Nanobody substitutions against a bacterial DUF302 protein

The target is a bacterial DUF302 domain-containing protein, possibly one domain of it: MEYALKKETSLSYEEALQKLPELLKEQGFGVLTEIDVKETLKKKLDVDYDKYKILGACNPKFAYKALSNEPEVGVLLPCNVVVHEKDGKTMIMAFNPINIGQMSDNPTLKELGTEVKSAFEQIFAKIPG

The starting nanobody is: QVQLQESGGGLVQAGGSLRLSCAASGRTSSIAIMAWFRQTPGKEREFVAAINWLFGSTLYADSVKGRLTISRGNAKNTVSLQMNVLKPDDTAVYYCAALQFEGGIYYNYWGQGTQVTVSS

Computed backbone of the complex, before any changes:
Amino acid sequence: MEYALKKETSLSYEEALQKLPELLKEQGFGVLTEIDVKETLKKKLDVDYDKYKILGACNPKFAYKALSNEPEVGVLLPCNVVVHEKDGKTMIMAFNPINIGQMSDNPTLKELGTEVKSAFEQIFAKIPG
Amino acid sequence: QVQLQESGGGLVQAGGSLRLSCAASGRTSSIAIMAWFRQTPGKEREFVAAINWLFGSTLYADSVKGRLTISRGNAKNTVSLQMNVLKPDDTAVYYCAALQFEGGIYYNYWGQGTQVTVSS
């Protein structure tokens, strides 16, 4: 089972980061946290890493439904979306939410994982690539 | 791996209707999304509509809501775009697109495009 959903894009790293919040918002996801991995690794370890940013995206309706059914699911939240640039190519990646349903016997979490994946597929459909 | 062929474009008067069709062939079993985009010369390609292949849920650009409808076509591996109350601003080349999911990676495929011209 793949733990990441991935799409290469013709957008630059910066263009992808500007466009993703709006695409996420169309599907009900707000960006709650950001981690600039390149900046963090430079500051903490004095190493030069690729342009890499993690966006913690949350759809409150999905999050509430998941947590109400199984509080432990919070260790897998929020839904991380990553933008990574290497060798002039930009990759957009998201946690594969089907894995939430694979880890649980709860039918509600299985259905929710499918709904979240469908939302990410609508986002990916609008990303140039 | 996926080939897309659009049809149904043409010239129509303002207020008229057209129905575009797109047939997918090749390795179609893992298509996740079928969509329509449009492009006028000198502008970026603009999203029009998408349909999730498994669940049938749809998404529309604000500029086309209530006038354009995406649906699965009657033929296998076909998507349609019903276009009503057409305006000159709808003049564009319309492209069919498919989003395929294989091995954890999404791939885009594009058709050749079909011209829609709306005369005043």

All structures and binding outcomes here are computational estimates, and none has been measured. Residues are numbered sequentially along each chain, without an antibody numbering scheme.

The nanobody sits across a target helix and a strand. On the helix, binder Ile33 (CDR1) rests against Glu121 and Ala125, and framework Phe47 against Lys126. In CDR2, Asn52, Phe55 and Leu59 meet target Ser118, Thr114 and Gln122, respectively. CDR3 runs along the target's Leu5 to Lys7 strand, with binder Leu99 and Tyr106 reaching both strand and helix. Each trial alters the best nanobody so far, called the parent sequence.

Trial 1. Problem: Is Y106K predicted to be deleterious to binding? Solution: Yes, deleterious. Binder Tyr106 lies against target Leu5, Lys7, Glu121 and Phe124, hydrogen-bonds to Glu121 and pairs backbones with Lys6. The variant has no reliable placement, probably because lysine gives up the ring and brings positive charge near target Lys7.

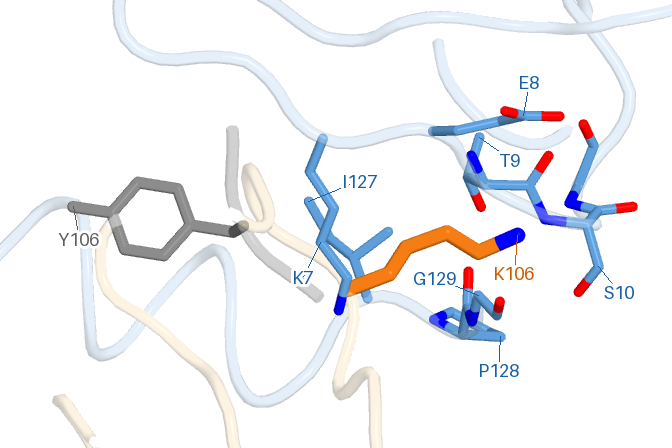
Y106K overlaid on the earlier pose near target Lys7 and Ile127, with the old side chain gray, the new one orange and target residues blue. In every panel, a dashed line is a polar contact in that particular model; the text counts only contacts that most of the models share.

Trial 2. Problem: Is I33V expected to make the binder stickier? Solution: Yes, stickier, and it enters the parent sequence. Valine keeps isoleucine's contacts with target Glu121 and Ala125. Binder Ala32 now touches Glu121, and Ser57 gains a backbone hydrogen bond to target Gln122, suggesting that one less carbon allows closer seating.

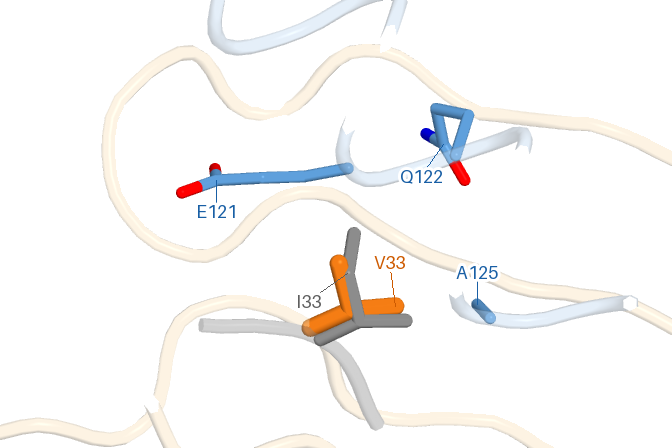
I33V beside target Glu121, Gln122 and Ala125.

Trial 3. Problem: Where does N108D stand against the parent sequence in predicted binding? Solution: Far behind. Binder Asn108, in CDR3, hydrogen-bonds to target Lys7. Aspartate might seem a natural partner for lysine, yet the variant finds no dependable pose, and the contacts do not explain why.

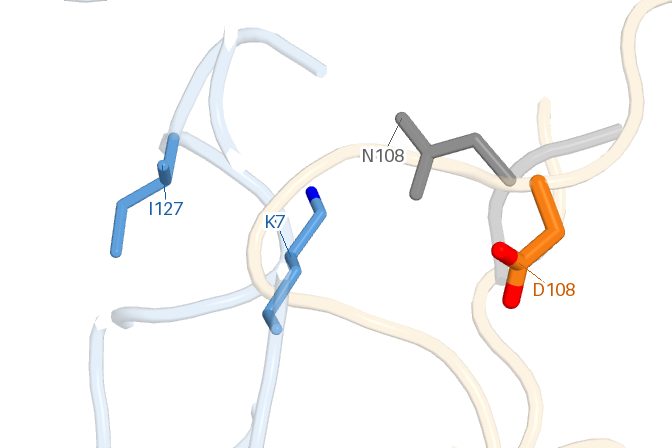
N108D overlaid on the earlier pose near target Lys7 and Ile127.

Trial 4. Problem: Are N52G and F55T together deleterious to modelled binding? Solution: Yes, severely. Binder Asn52 hydrogen-bonds to target Ser118 and Glu121, while Phe55 covers Thr114 and Ser118. The variant's placement is uncertain. Losing either the amide or the ring could be responsible.

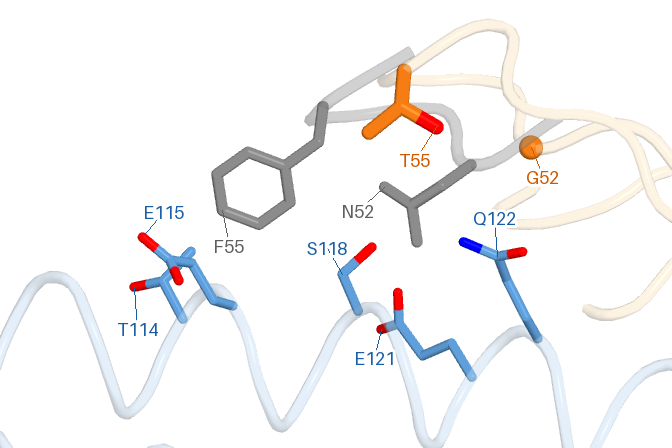
N52G and F55T beside target Thr114, Ser118 and Glu121.

Trial 5. Problem: Do I31D and M34I make the binder stickier in the prediction? Solution: No, less sticky. Neither original CDR1 residue touches the target consistently, and the variant lacks a trustworthy pose. Contacts offer no explanation, though the loop's shape may change.

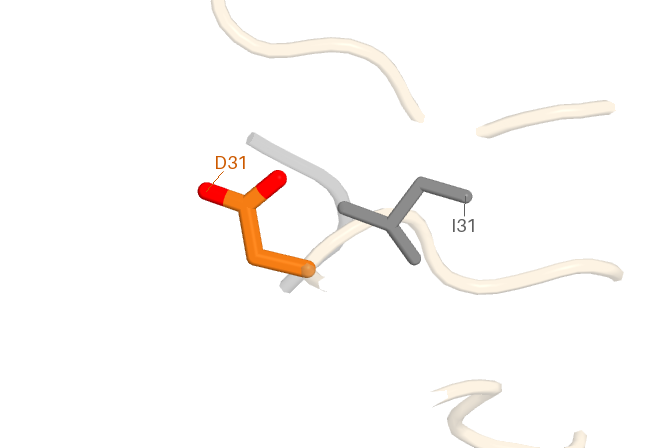
I31D, with no target residue close enough to draw.

Trial 6. Problem: Where do A50W and L59F leave predicted binding? Solution: Far behind the parent sequence. In CDR2, Ala50 grazes target Gln122, and Leu59 rests on Gln122 and Lys126. No clear pose emerges, perhaps because one or both rings crowd the helix.

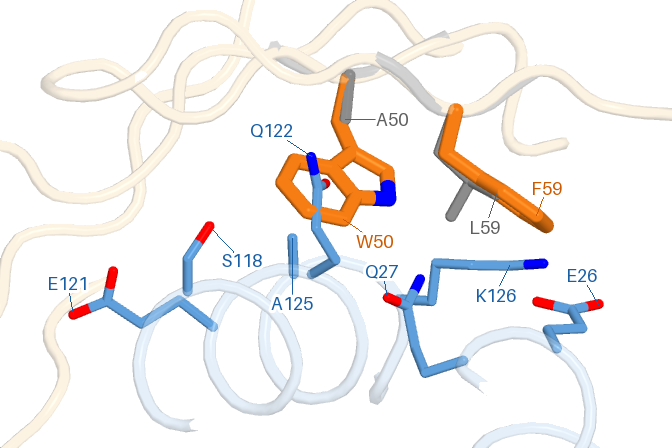
A50W and L59F overlaid on the earlier pose near target Gln122 and Lys126.

Trial 7. Problem: Is F55L expected to be deleterious to binding? Solution: No, it is highly advantageous and joins the parent sequence. Binder Leu55 retains phenylalanine's contacts with target Thr114 and Ser118 and adds Glu115. A branched aliphatic side chain apparently fits this stretch of helix better than a flat ring.

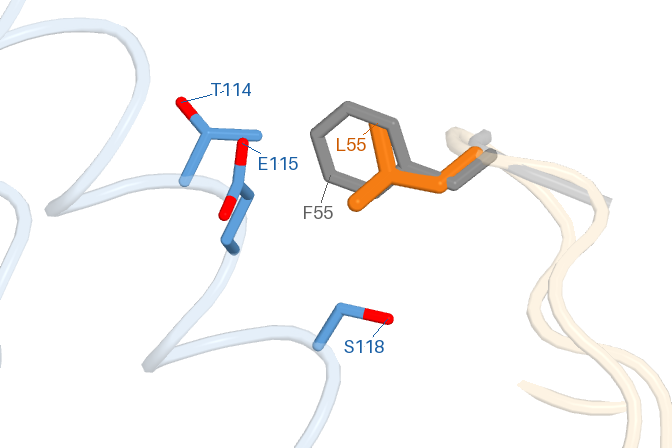
F55L beside target Thr114, Glu115 and Ser118.

Trial 8. Problem: Do S30G and I105Y make the modelled binder stickier? Solution: Yes, stickier, and both carry forward. CDR1 position 30 has no lasting contact either way. In CDR3, the larger Tyr105 keeps target Lys6 and reaches Met91, while Asn108 gains a hydrogen bond to target Ile127's backbone. Binder Leu59, Phe101 and Gly104 lose their contacts with target Gln122, Leu5 and Lys6, respectively. Neither substitution can be credited alone.

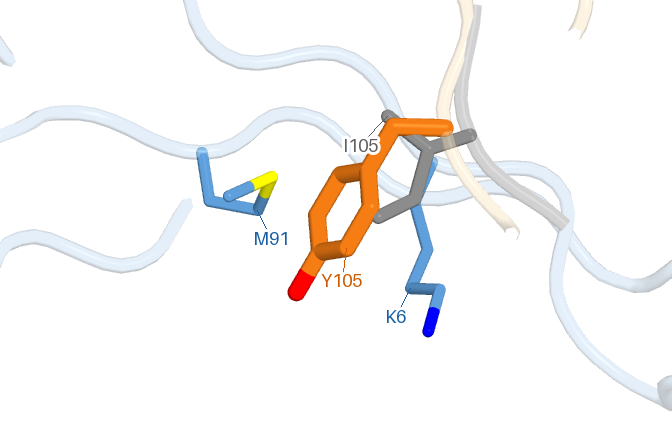
I105Y beside target Lys6 and Met91.

Trial 9. Problem: Where does the variant with V33D and L99A stand in predicted binding? Solution: Far behind the parent sequence. Binder Val33 touches target Glu121 and Ala125, and Leu99 touches both plus Lys7 and Phe124. The variant cannot be placed reliably. Aspartate may repel Glu121, alanine may leave a cavity, or both.

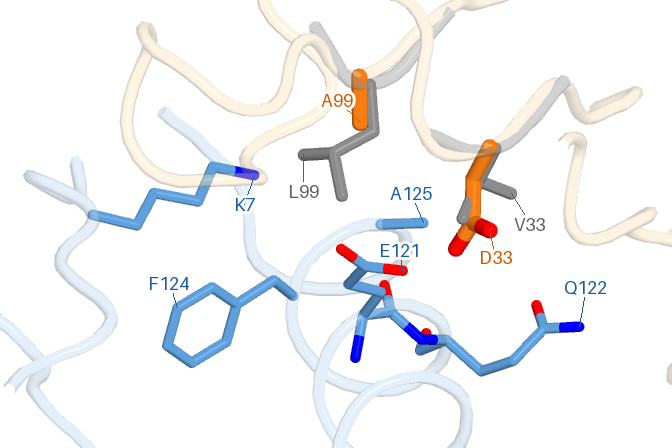
V33D and L99A overlaid on the earlier pose near target Glu121, Phe124 and Ala125.

Trial 10. Problem: Is N108S deleterious to computed binding? Solution: No, it is about neutral, and the parent sequence stands. Serine keeps the hydrogen bond to target Lys7 but loses asparagine's bonds to the Ala125 and Ile127 backbones, which suggests those two add little.

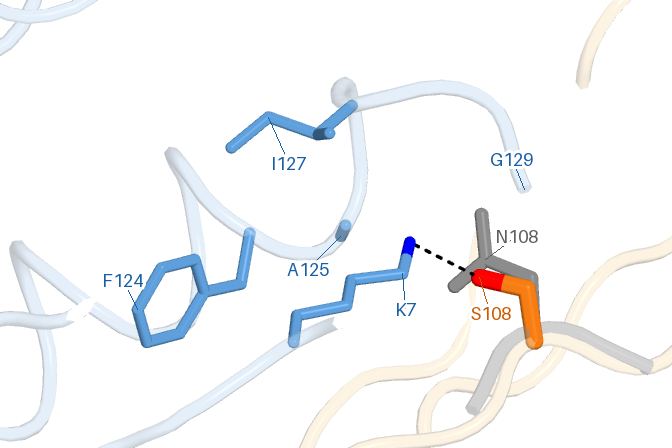
N108S beside target Lys7, Ala125 and Ile127.

Trial 11. Problem: Is L99Y predicted to make the binder stickier? Solution: No, much less sticky. Binder Leu99 nestles among target Lys7, Glu121, Phe124 and Ala125. With tyrosine the pose becomes uncertain, probably because its rigid, polar-tipped ring fits that space poorly.

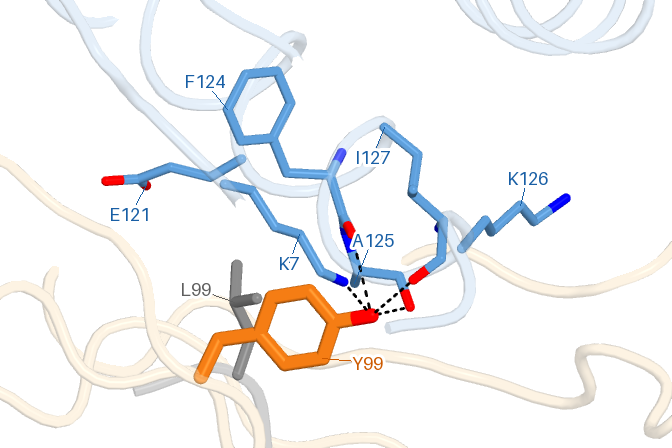
L99Y beside target Lys7, Glu121, Phe124 and Ala125.

Trial 12. Problem: Where do F101G and N108D together leave modelled binding? Solution: Ahead, and both enter the parent sequence. In CDR3, Phe101 only brushes target Glu2, and glycine has no stable contact. Asp108 turns the hydrogen bond with target Lys7 into a salt bridge and bonds to the backbone of Gly129 instead of Ala125 and Ile127. Binder Gly104 again pairs with target Lys6. Since N108D alone fared badly in trial 3, its effect seems to depend on context, perhaps a more flexible loop or the intervening substitutions.

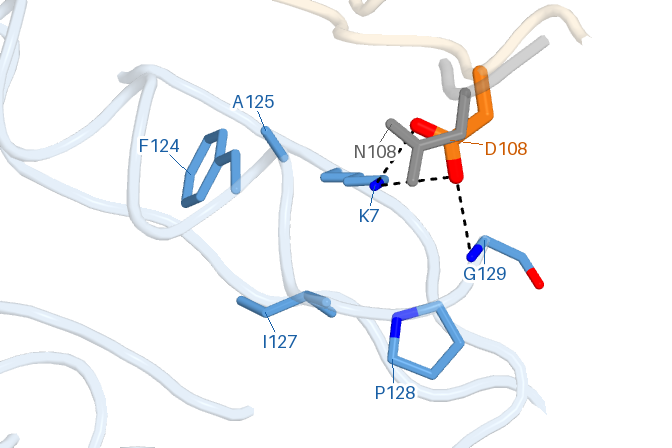
N108D beside target Lys7, Ile127 and Gly129.

Trial 13. Problem: Is N52E deleterious to predicted binding? Solution: Yes, severely. Binder Asn52 sits against target Ser118 and hydrogen-bonds to it and Glu121. The variant has no reliable pose, plausibly because glutamate is longer, lacks the amide donor and faces the like charge of Glu121.

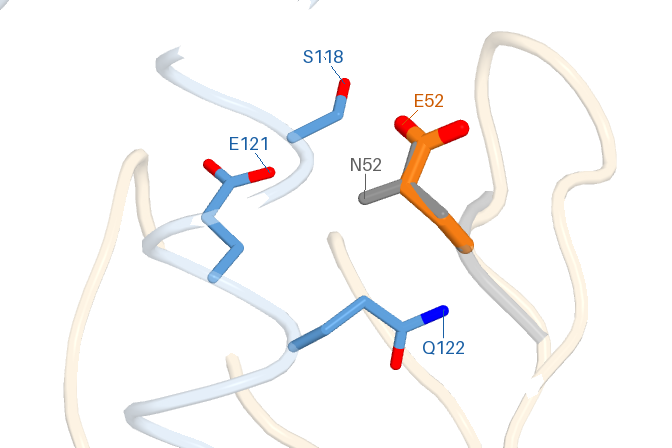
N52E overlaid on the earlier pose near target Ser118 and Glu121.

Trial 14. Problem: Are N52E and W53L expected to make the binder stickier? Solution: No, much less sticky, with an uncertain pose. Binder Trp53, in CDR2, has no consistent target contact, so losing Asn52's hydrogen bonds is the likelier cause.

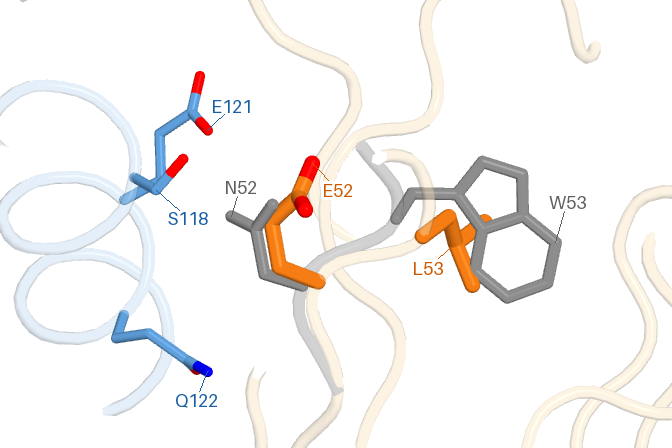
N52E and W53L overlaid on the earlier pose near target Ser118 and Glu121.

Trial 15. Problem: Where does N52E with L54S stand in computed binding? Solution: Far behind the parent sequence, without a dependable placement. Binder Leu54 only skims target Thr114, and a smaller, polar residue there does not appear to offset Glu52.

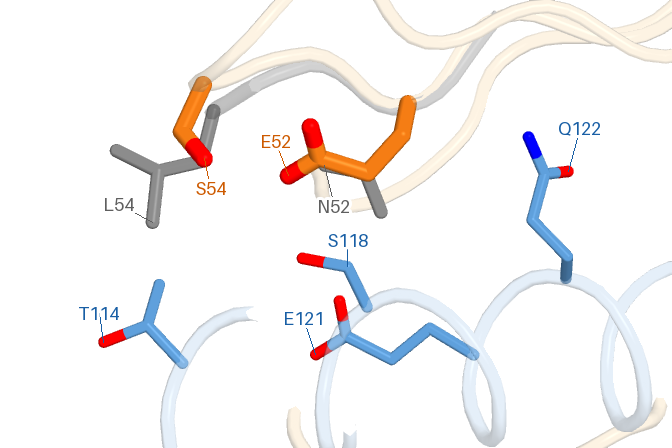
N52E and L54S overlaid on the earlier pose near target Thr114, Ser118 and Glu121.

Trial 16. Problem: Are S29L and N52E predicted to be deleterious to binding? Solution: Yes, severely. Binder Ser29, in CDR1, makes no sustained contact, whereas Asn52 holds the target helix. No clear pose emerges, as with N52E alone.

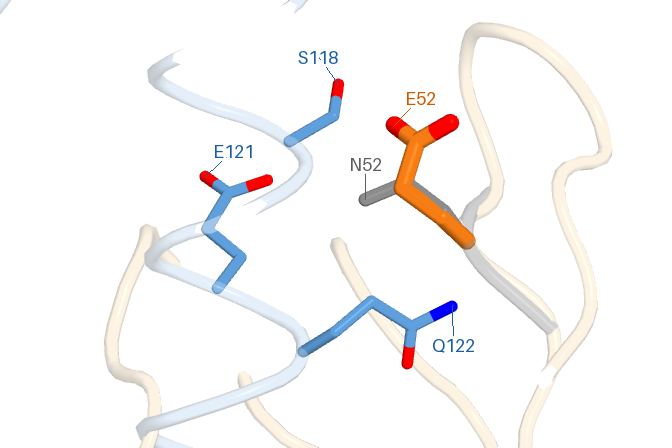
N52E overlaid on the earlier pose near target Ser118, Glu121 and Gln122.

Trial 17. Problem: Does S29L alone make the modelled binder stickier? Solution: No, about equally sticky, so the parent sequence stays. Neither serine nor leucine engages the target steadily, which points to N52E as the cause of the previous loss.

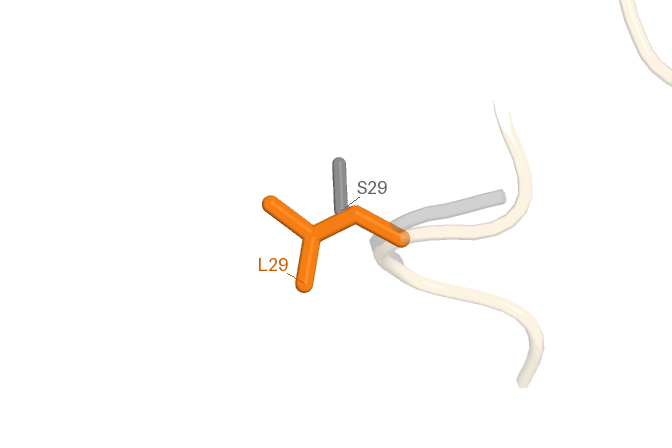
S29L, with no target residue near enough to draw.

The best design comes from trial 12 and carries S30G, I33V, F55L, F101G, I105Y and N108D. It is predicted to bind far better than the start, with a confidently modelled interface.

Its sequence is: QVQLQESGGGLVQAGGSLRLSCAASGRTSGIAVMAWFRQTPGKEREFVAAINWLLGSTLYADSVKGRLTISRGNAKNTVSLQMNVLKPDDTAVYYCAALQGEGGYYYDYWGQGTQVTVSS

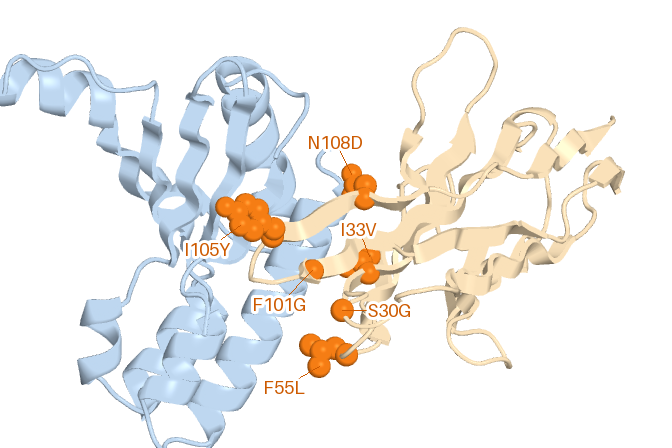
The final complex, with the target pale blue, the binder pale orange and side chains that differ from the start as orange spheres.

Against this target, the predictions favor a binder that holds both helix and strand. On the helix, they favor compact aliphatic side chains: binder Val33 against Glu121 and Ala125, Leu55 along Thr114, Glu115 and Ser118, and Leu99 beside Phe124. Binder Asn52 supplies a short, neutral hydrogen-bonding partner for target Ser118 and Glu121.

Along the strand, they favor the aromatic binder Tyr106, with its backbone and that of Gly104 paired to target Lys6, which binder Tyr105 also touches. Binder position 108 suits a small polar partner for target Lys7, with aspartate favored only in the later background containing Gly101.

The predictions disfavor glutamate at binder position 52, tyrosine at 99 and lysine at 106. Paired substitutions also caution, less specifically, against stripping down 52 and 55, enlarging 50 and 59, combining Asp31 with Ile34, or adding an acid at 33 while shrinking 99.